# Designing a nanobody against an ABM domain-containing protein

The target was an ABM domain-containing protein from Alphaproteobacteria: MAIMMISDVAGQSVEGYERVLETVQPHYADAQGFLMHSAHATEGGWRIVEVWESREDAGRFFAQHVAPNLPKGIQPKARFESLHTLVRR

The starting binder was a nanobody: QVQLQESGGGLVQAGGSLRLSCAASGRTISDFSLGWFRQAPGKEREFVATIFGEKGITYYTDSVKGRFTISRDNAKNTVYLQMNSLKPDDTAVYYCAAFEFNLGEEDFNFAGDYWGQGTQVTVSS

Modelled complex:
Amino acid sequence: MAIMMISDVAGQSVEGYERVLETVQPHYADAQGFLMHSAHATEGGWRIVEVWESREDAGRFFAQHVAPNLPKGIQPKARFESLHTLVRR
Amino acid sequence: QVQLQESGGGLVQAGGSLRLSCAASGRTISDFSLGWFRQAPGKEREFVATIFGEKGITYYTDSVKGRFTISRDNAKNTVYLQMNSLKPDDTAVYYCAAFEFNLGEEDFNFAGDYWGQGTQVTVSS
Repeated sequence: MAIMMISDVAGQSVEGYERVLETVQPHYADAQGFLMHSAHATEGGWRIVEVWESREDAGRFFAQHVAPNLPKGIQPKARFESLHTLVRR
Repeated sequence: QVQLQESGGGLVQAGGSLRLSCAASGRTISDFSLGWFRQAPGKEREFVATIFGEKGITYYTDSVKGRFTISRDNAKNTVYLQMNSLKPDDTAVYYCAAFEFNLGEEDFNFAGDYWGQGTQVTVSS
């Protein structure tokens, strides 16, 4: 059952997000369990919403590719929600 | 706070082997997910290998699978990268990293990362 990961990245800027995405984006095609990545600005920073087949898959990708490329002092906090339904094009 | 110090780099002929070590001090490596990364001149730093969780589950980038082995020794507070069948494309500065990453049932937190200074590996043809 797929899960939604909602990550609030306090203090992140559009430039910081785009720099991380530039580095990480090529790895999504080979990421086990990856389904979707989306993101938008918030008043306090940046919000990431992703869909993965499991929380373990999301955690693995974060440790391998995201954590090493975050701007100094940026500490994402995320929660997981189980998806009842996922419809994709 | 954890300090990481790599060692074991050097010059080696293609087909040769090296073993990198990463000695940790200040905190025990059991508190972290641990990994090796590398950066070749003019390229971005890339993931090589990680050892994750209490059971020591390992992951490798495709180009090193079957040739490199990450391991750890909690008693010595040290992480290793055994590199066999080295190729010129493996030439890079190799970094050890520790990630304070907490994956829970309902959430996760990333509290920070710690990096070594790097050790040069040069593979000649």

The site combined a helical surface (target Arg55 to His65), a loop (Ala67 to Pro76) and a strand (Lys77 to Phe80). The nanobody's CDR3 paired with the target backbone at Pro76, Ala78 and Phe80, and placed Phe101, Phe108 and Phe110 against target Phe62. Framework residues Phe37 and Trp115 rested on target Pro68.

All structures and binding outcomes described here were predicted computationally, not measured. Numbering is sequential along each chain and follows no antibody scheme. Each trial modified the best design so far, called the template, and was compared with it.

## 1. Phe99Tyr

Phe99Tyr, in CDR3, was disfavored by the calculation. Phenylalanine had rested against target Ala67 and Pro68, whereas tyrosine could not be placed reliably. A hydroxyl may be unwelcome beside these nonpolar residues, although the uncertain structure left this open.

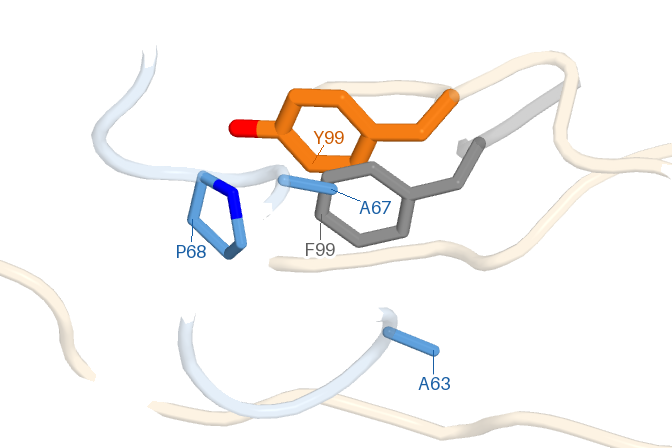
Phe99Tyr, with the old side chain gray, the new one orange, and target Ala63, Ala67 and Pro68 blue. Throughout, dashed lines are the polar contacts of just the one model drawn; the discussion ignores those that don't recur across predictions.

## 2. Ala111Arg

The CDR3 mutation Ala111Arg gave a predicted gain and entered the template. Both residues hydrogen-bonded to target Gln75 through their backbone, and elsewhere binder Phe52 gained contact with target Ala63. Arginine made no new contact of its own to explain the result.

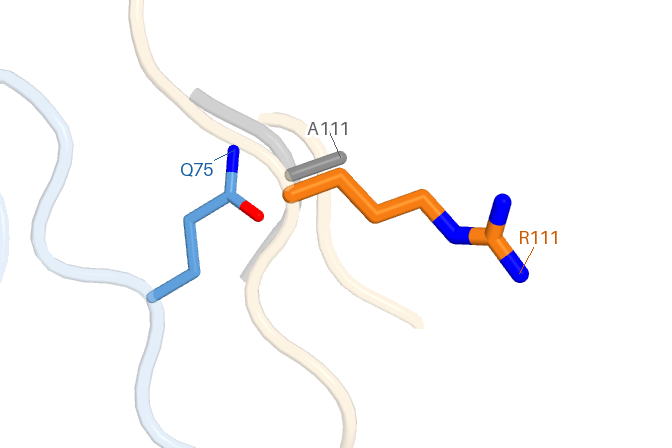
Ala111Arg beside target Gln75.

## 3. Asp113Asn

Asp113Asn, also in CDR3, was favored and carried forward. Aspartate had only grazed target Ala67, but asparagine hydrogen-bonded to the backbone of Ala67 and Leu70. An amide can donate hydrogen bonds to backbone carbonyls, which a carboxylate cannot, and this probably accounted for the gain.

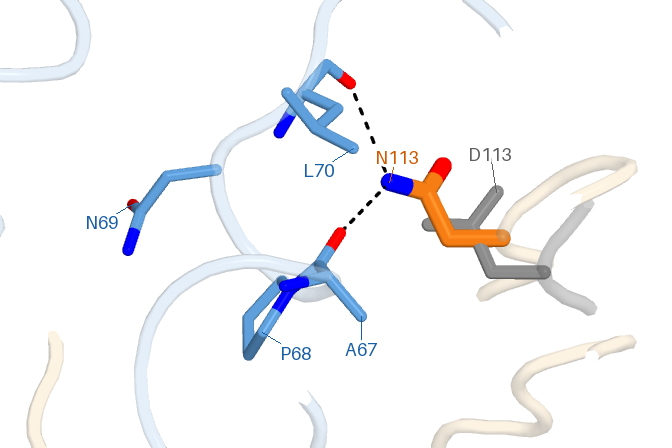
Asp113Asn with target Ala67, Pro68, Asn69 and Leu70.

## 4. Asn109Pro

Asn109Pro produced a predicted loss. Either residue at this CDR3 position merely brushed target Pro76 and Lys77. Among the changes nearby, binder Asp107 gained a salt bridge to target Lys77, while binder Glu106 lost its backbone pairing with target Phe80. Proline restricts the backbone and may have distorted the loop.

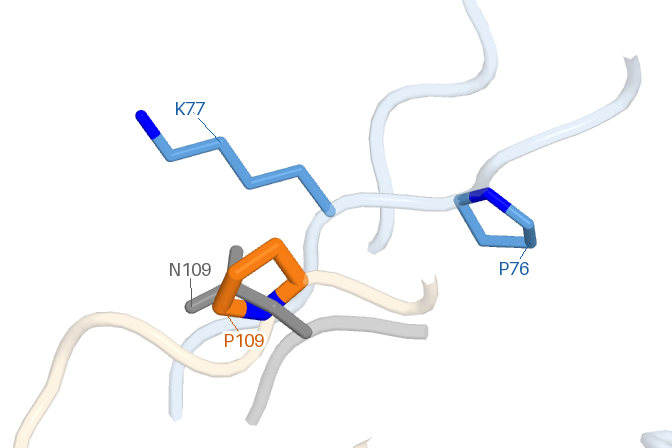
Asn109Pro near target Pro76 and Lys77.

## 5. Asn113Trp

The calculation disfavored Asn113Trp. Tryptophan lay against target Lys72 but gave up the hydrogen bonds to the backbone of Ala67 and Leu70. The large ring apparently could not compensate for those polar interactions.

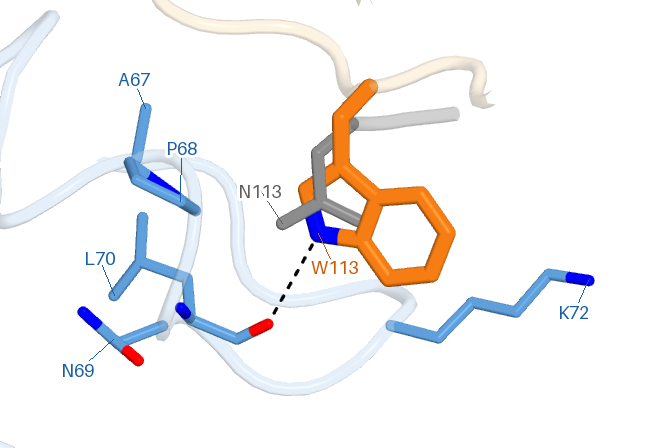
Asn113Trp with target Ala67 through Leu70 and Lys72.

## 6. Phe110Leu

Phe110Leu, in CDR3, caused a large predicted loss. Leucine kept the backbone pairing with target Pro76 and still touched Phe62, Ala67 and Pro76, but it no longer reached Leu70. Binder Asn113 also lost its hydrogen bond to that residue, and binder Phe52 left target Ala63. This hydrophobic pocket seemed to need the size and flat shape of the ring.

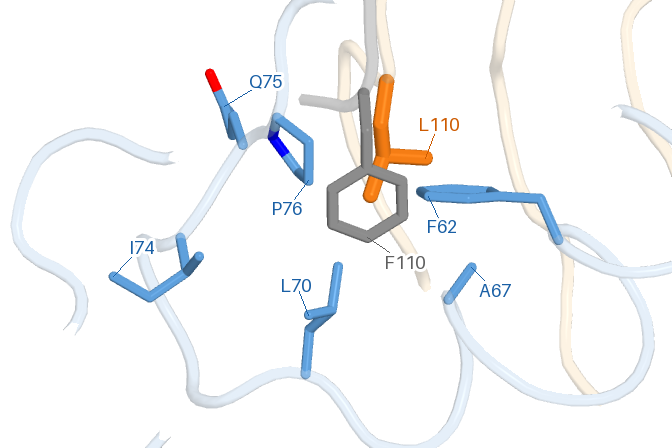
Phe110Leu among target Phe62, Ala67, Leu70 and Ile74 through Pro76.

## 7. Phe108Met

Phe108Met, in CDR3, was favored and joined the template. Phenylalanine had contacted target Met5, Phe62, Ala78 and Phe80; methionine retained Phe62, Phe80 and the backbone pairing with Ala78. Binder Asn109 now met target Lys77 and hydrogen-bonded to the Ala78 backbone, and binder Leu103 reached target Arg55, although binder Tyr59 lost its hydrogen bond to target Arg60. The flexible side chain may have let its neighbors settle closer.

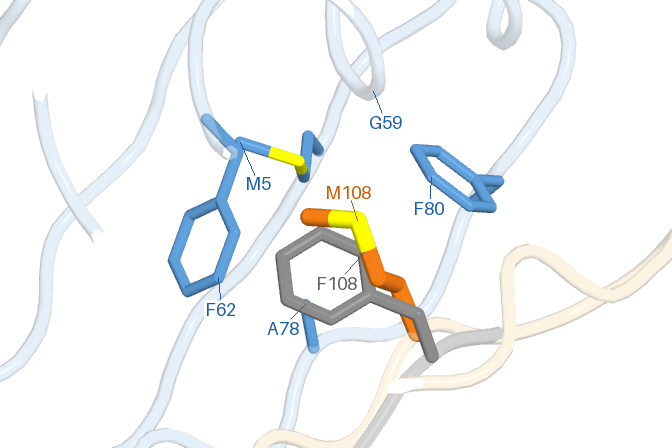
Phe108Met among target Met5, Gly59, Phe62, Ala78 and Phe80.

## 8. Arg111Leu

Arg111Leu was strongly disfavored. The backbone hydrogen bond to target Gln75 persisted, but binder Asn109 lost its bond to target Ala78. The contacts at position 111 did not explain so large an effect. Since arginine outperformed both alanine and leucine, a polar or positively charged side chain may suit this spot.

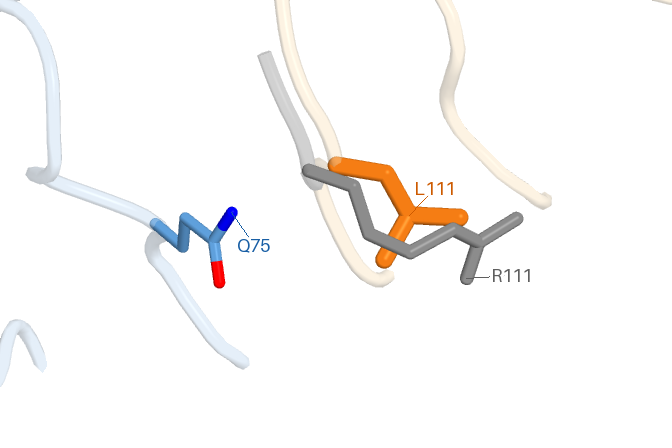
Arg111Leu beside target Gln75.

## 9. Glu106Asp

Glu106Asp left the prediction essentially unchanged and was not adopted. This CDR3 residue paired with target Phe80 through backbone atoms, an interaction that survived shortening of the side chain.

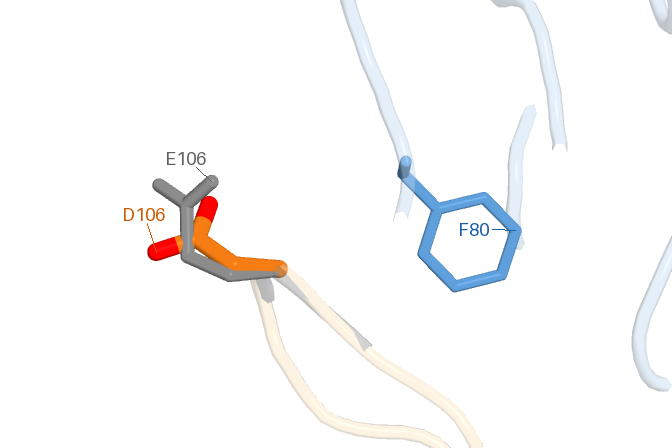
Glu106Asp beside target Phe80.

## 10. Phe99Leu

Phe99Leu was about neutral, so the template kept phenylalanine. Leucine preserved the contacts with target Ala67 and Pro68 and added Ala63. Taken with the tyrosine result, this suggested that nonpolar character mattered more here than aromaticity.

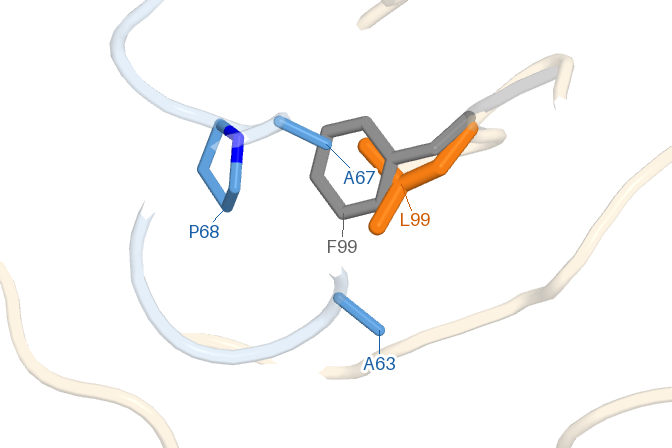
Phe99Leu with target Ala63, Ala67 and Pro68.

## 11. Asn109Ile

Asn109Ile gave a predicted loss. In this template, asparagine leaned on target Lys77 and hydrogen-bonded to the Ala78 backbone, whereas isoleucine only skimmed Pro76. A branched hydrocarbon cannot replace an amide's hydrogen bonding, which probably contributed.

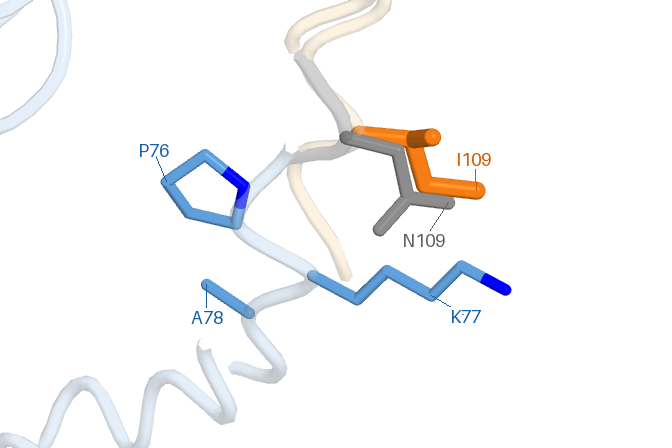
Asn109Ile near target Pro76, Lys77 and Ala78.

## 12. Thr50Phe/Asn109Met

The pair Thr50Phe/Asn109Met was disfavored by the calculation. In CDR2, position 50 exchanged a glancing contact with target Gln64 for packing against Ala63. Met109 maintained contact with target Lys77 but lacked the hydrogen bond to Ala78, and binder Leu103 lost touch with target Arg55. The missing bond echoed the isoleucine result, but neither mutation was tested alone.

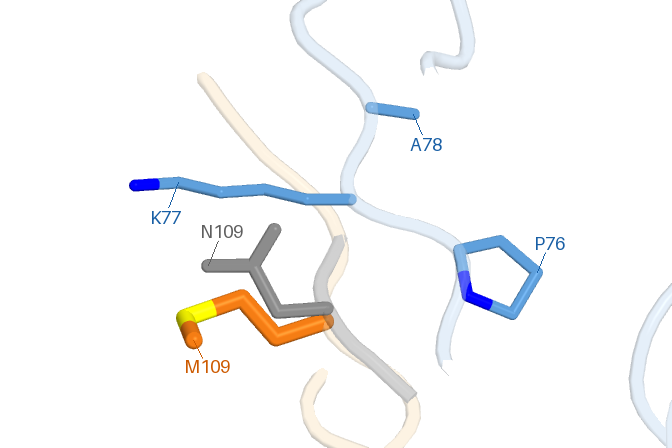
Asn109Met near target Pro76, Lys77 and Ala78.

## 13. Asp107Thr

Asp107Thr, in CDR3, made no appreciable difference to the prediction and was not retained. Both residues lay at the fringe of target Ala78, Arg79 and Phe80, so the negative charge appeared dispensable despite the nearby arginine.

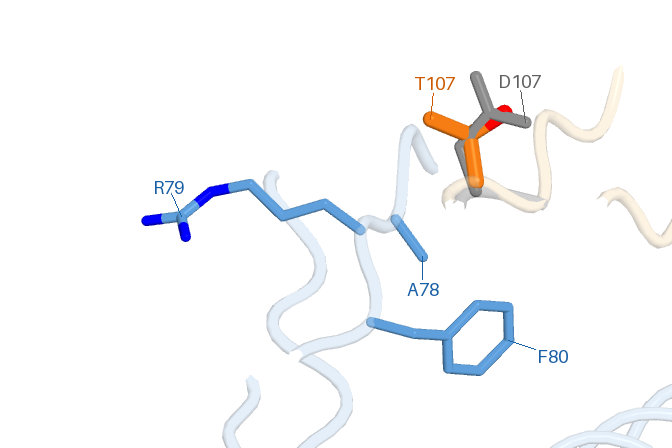
Asp107Thr alongside target Ala78, Arg79 and Phe80.

## 14. Asn113His

Asn113His led to a predicted loss. Histidine kept the hydrogen bond to the backbone of target Leu70 but not the one to Ala67. Its ring can donate hydrogen bonds, yet the compact amide seemed a better geometric match for this loop.

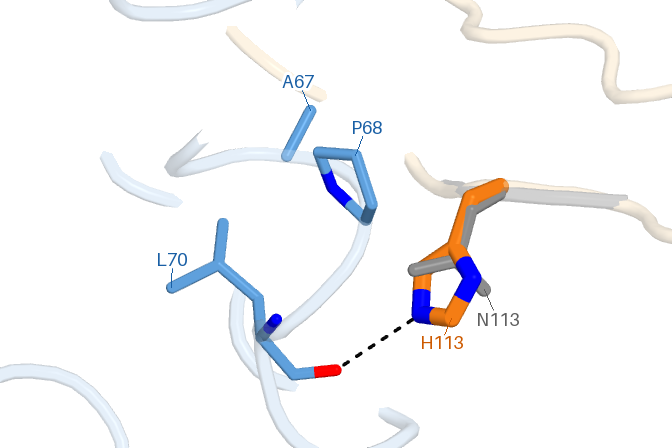
Asn113His with target Ala67, Pro68 and Leu70.

## 15. Glu106Phe

Glu106Phe was neither favored nor disfavored, and the template stood. Backbone pairing with target Phe80 continued even with an aromatic ring in place of the acid. As with aspartate, the side chain appeared to matter little.

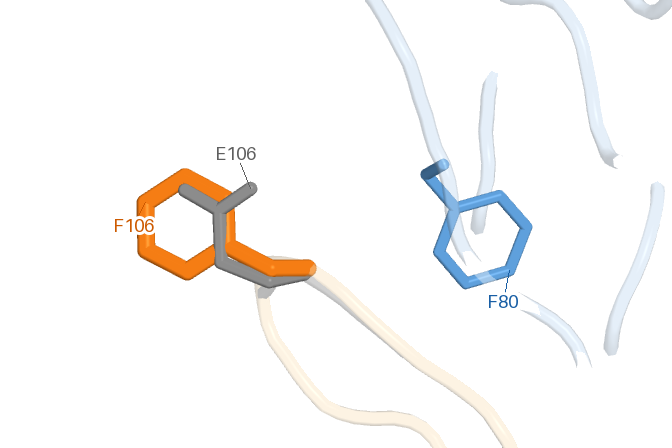
Glu106Phe beside target Phe80.

## 16. Ile57Lys/Phe101Leu

Ile57Lys/Phe101Leu brought a predicted gain, and both mutations entered the template. Position 57, in CDR2, had no persistent target contact before or after. In CDR3, Leu101 covered target Phe62 and Ala63 as phenylalanine had. Binder Met108 gained contact with target Gly59, while binder Leu103 withdrew from Gly59 and Arg55, and binder Asn109 from target Lys77. These shifts offered no clear explanation, and neither mutation could be credited separately.

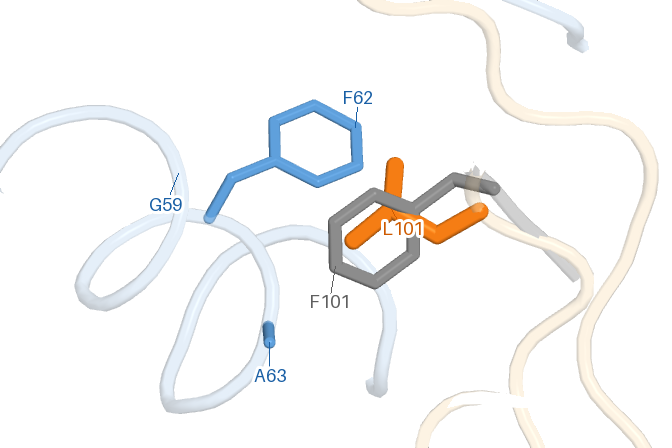
Phe101Leu with target Gly59, Phe62 and Ala63.

## 17. Thr50Asn/Asp107Gln

Thr50Asn/Asp107Gln was roughly neutral in the calculation and was not carried forward. Asn50 hydrogen-bonded to target Gln64, which threonine had scarcely reached, and Gln107 remained peripheral to target Ala78 through Phe80. A new surface hydrogen bond may yield little because it replaces bonds to water, though the mutations could also have offset each other.

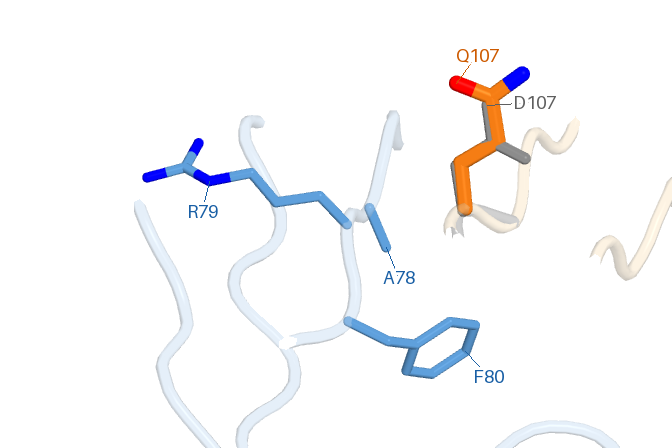
Asp107Gln alongside target Ala78, Arg79 and Phe80.

## The resulting design and the target's preferences

The best design carried Ile57Lys/Phe101Leu/Phe108Met/Ala111Arg/Asp113Asn. It showed a large predicted gain over the starting nanobody, and its interface was modelled with confidence.

Its sequence was: QVQLQESGGGLVQAGGSLRLSCAASGRTISDFSLGWFRQAPGKEREFVATIFGEKGKTYYTDSVKGRFTISRDNAKNTVYLQMNSLKPDDTAVYYCAAFELNLGEEDMNFRGNYWGQGTQVTVSS

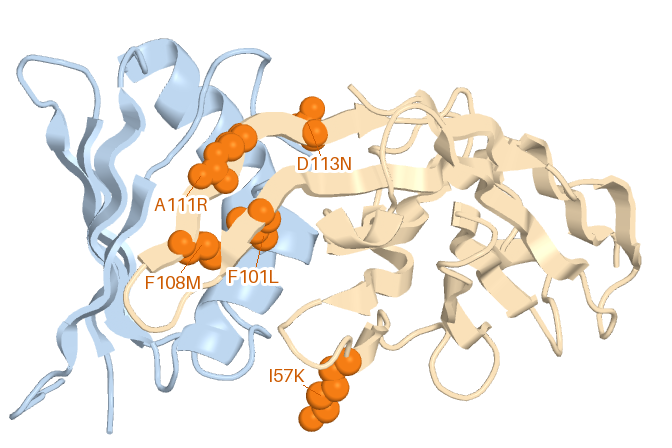
The final complex, with the target pale blue, the binder pale orange and the side chains that differ from the start as orange spheres.

The predictions favored a CDR3 that paired its backbone with the target's, joining binder positions 106, 108 and 110 to target Phe80, Ala78 and Pro76, respectively. Around target Phe62 they favored hydrophobic side chains: the full ring of Phe110, a flexible methionine at 108 and leucine at 101, the last tested only together with Lys57. Target Pro68 was covered by framework Phe37 and Trp115 and by position 99, where phenylalanine and leucine served about equally.

Beside this nonpolar core, the preferred binder residues were polar: asparagine at 113 to engage the backbone of the target loop, asparagine at 109 and arginine at 111. Positions 106 and 107 tolerated the replacements tried. The changes to avoid, according to the predictions, were leucine at 110 or 111 above all, followed by tyrosine at 99, proline or isoleucine at 109, and aspartate or a bulky ring at 113.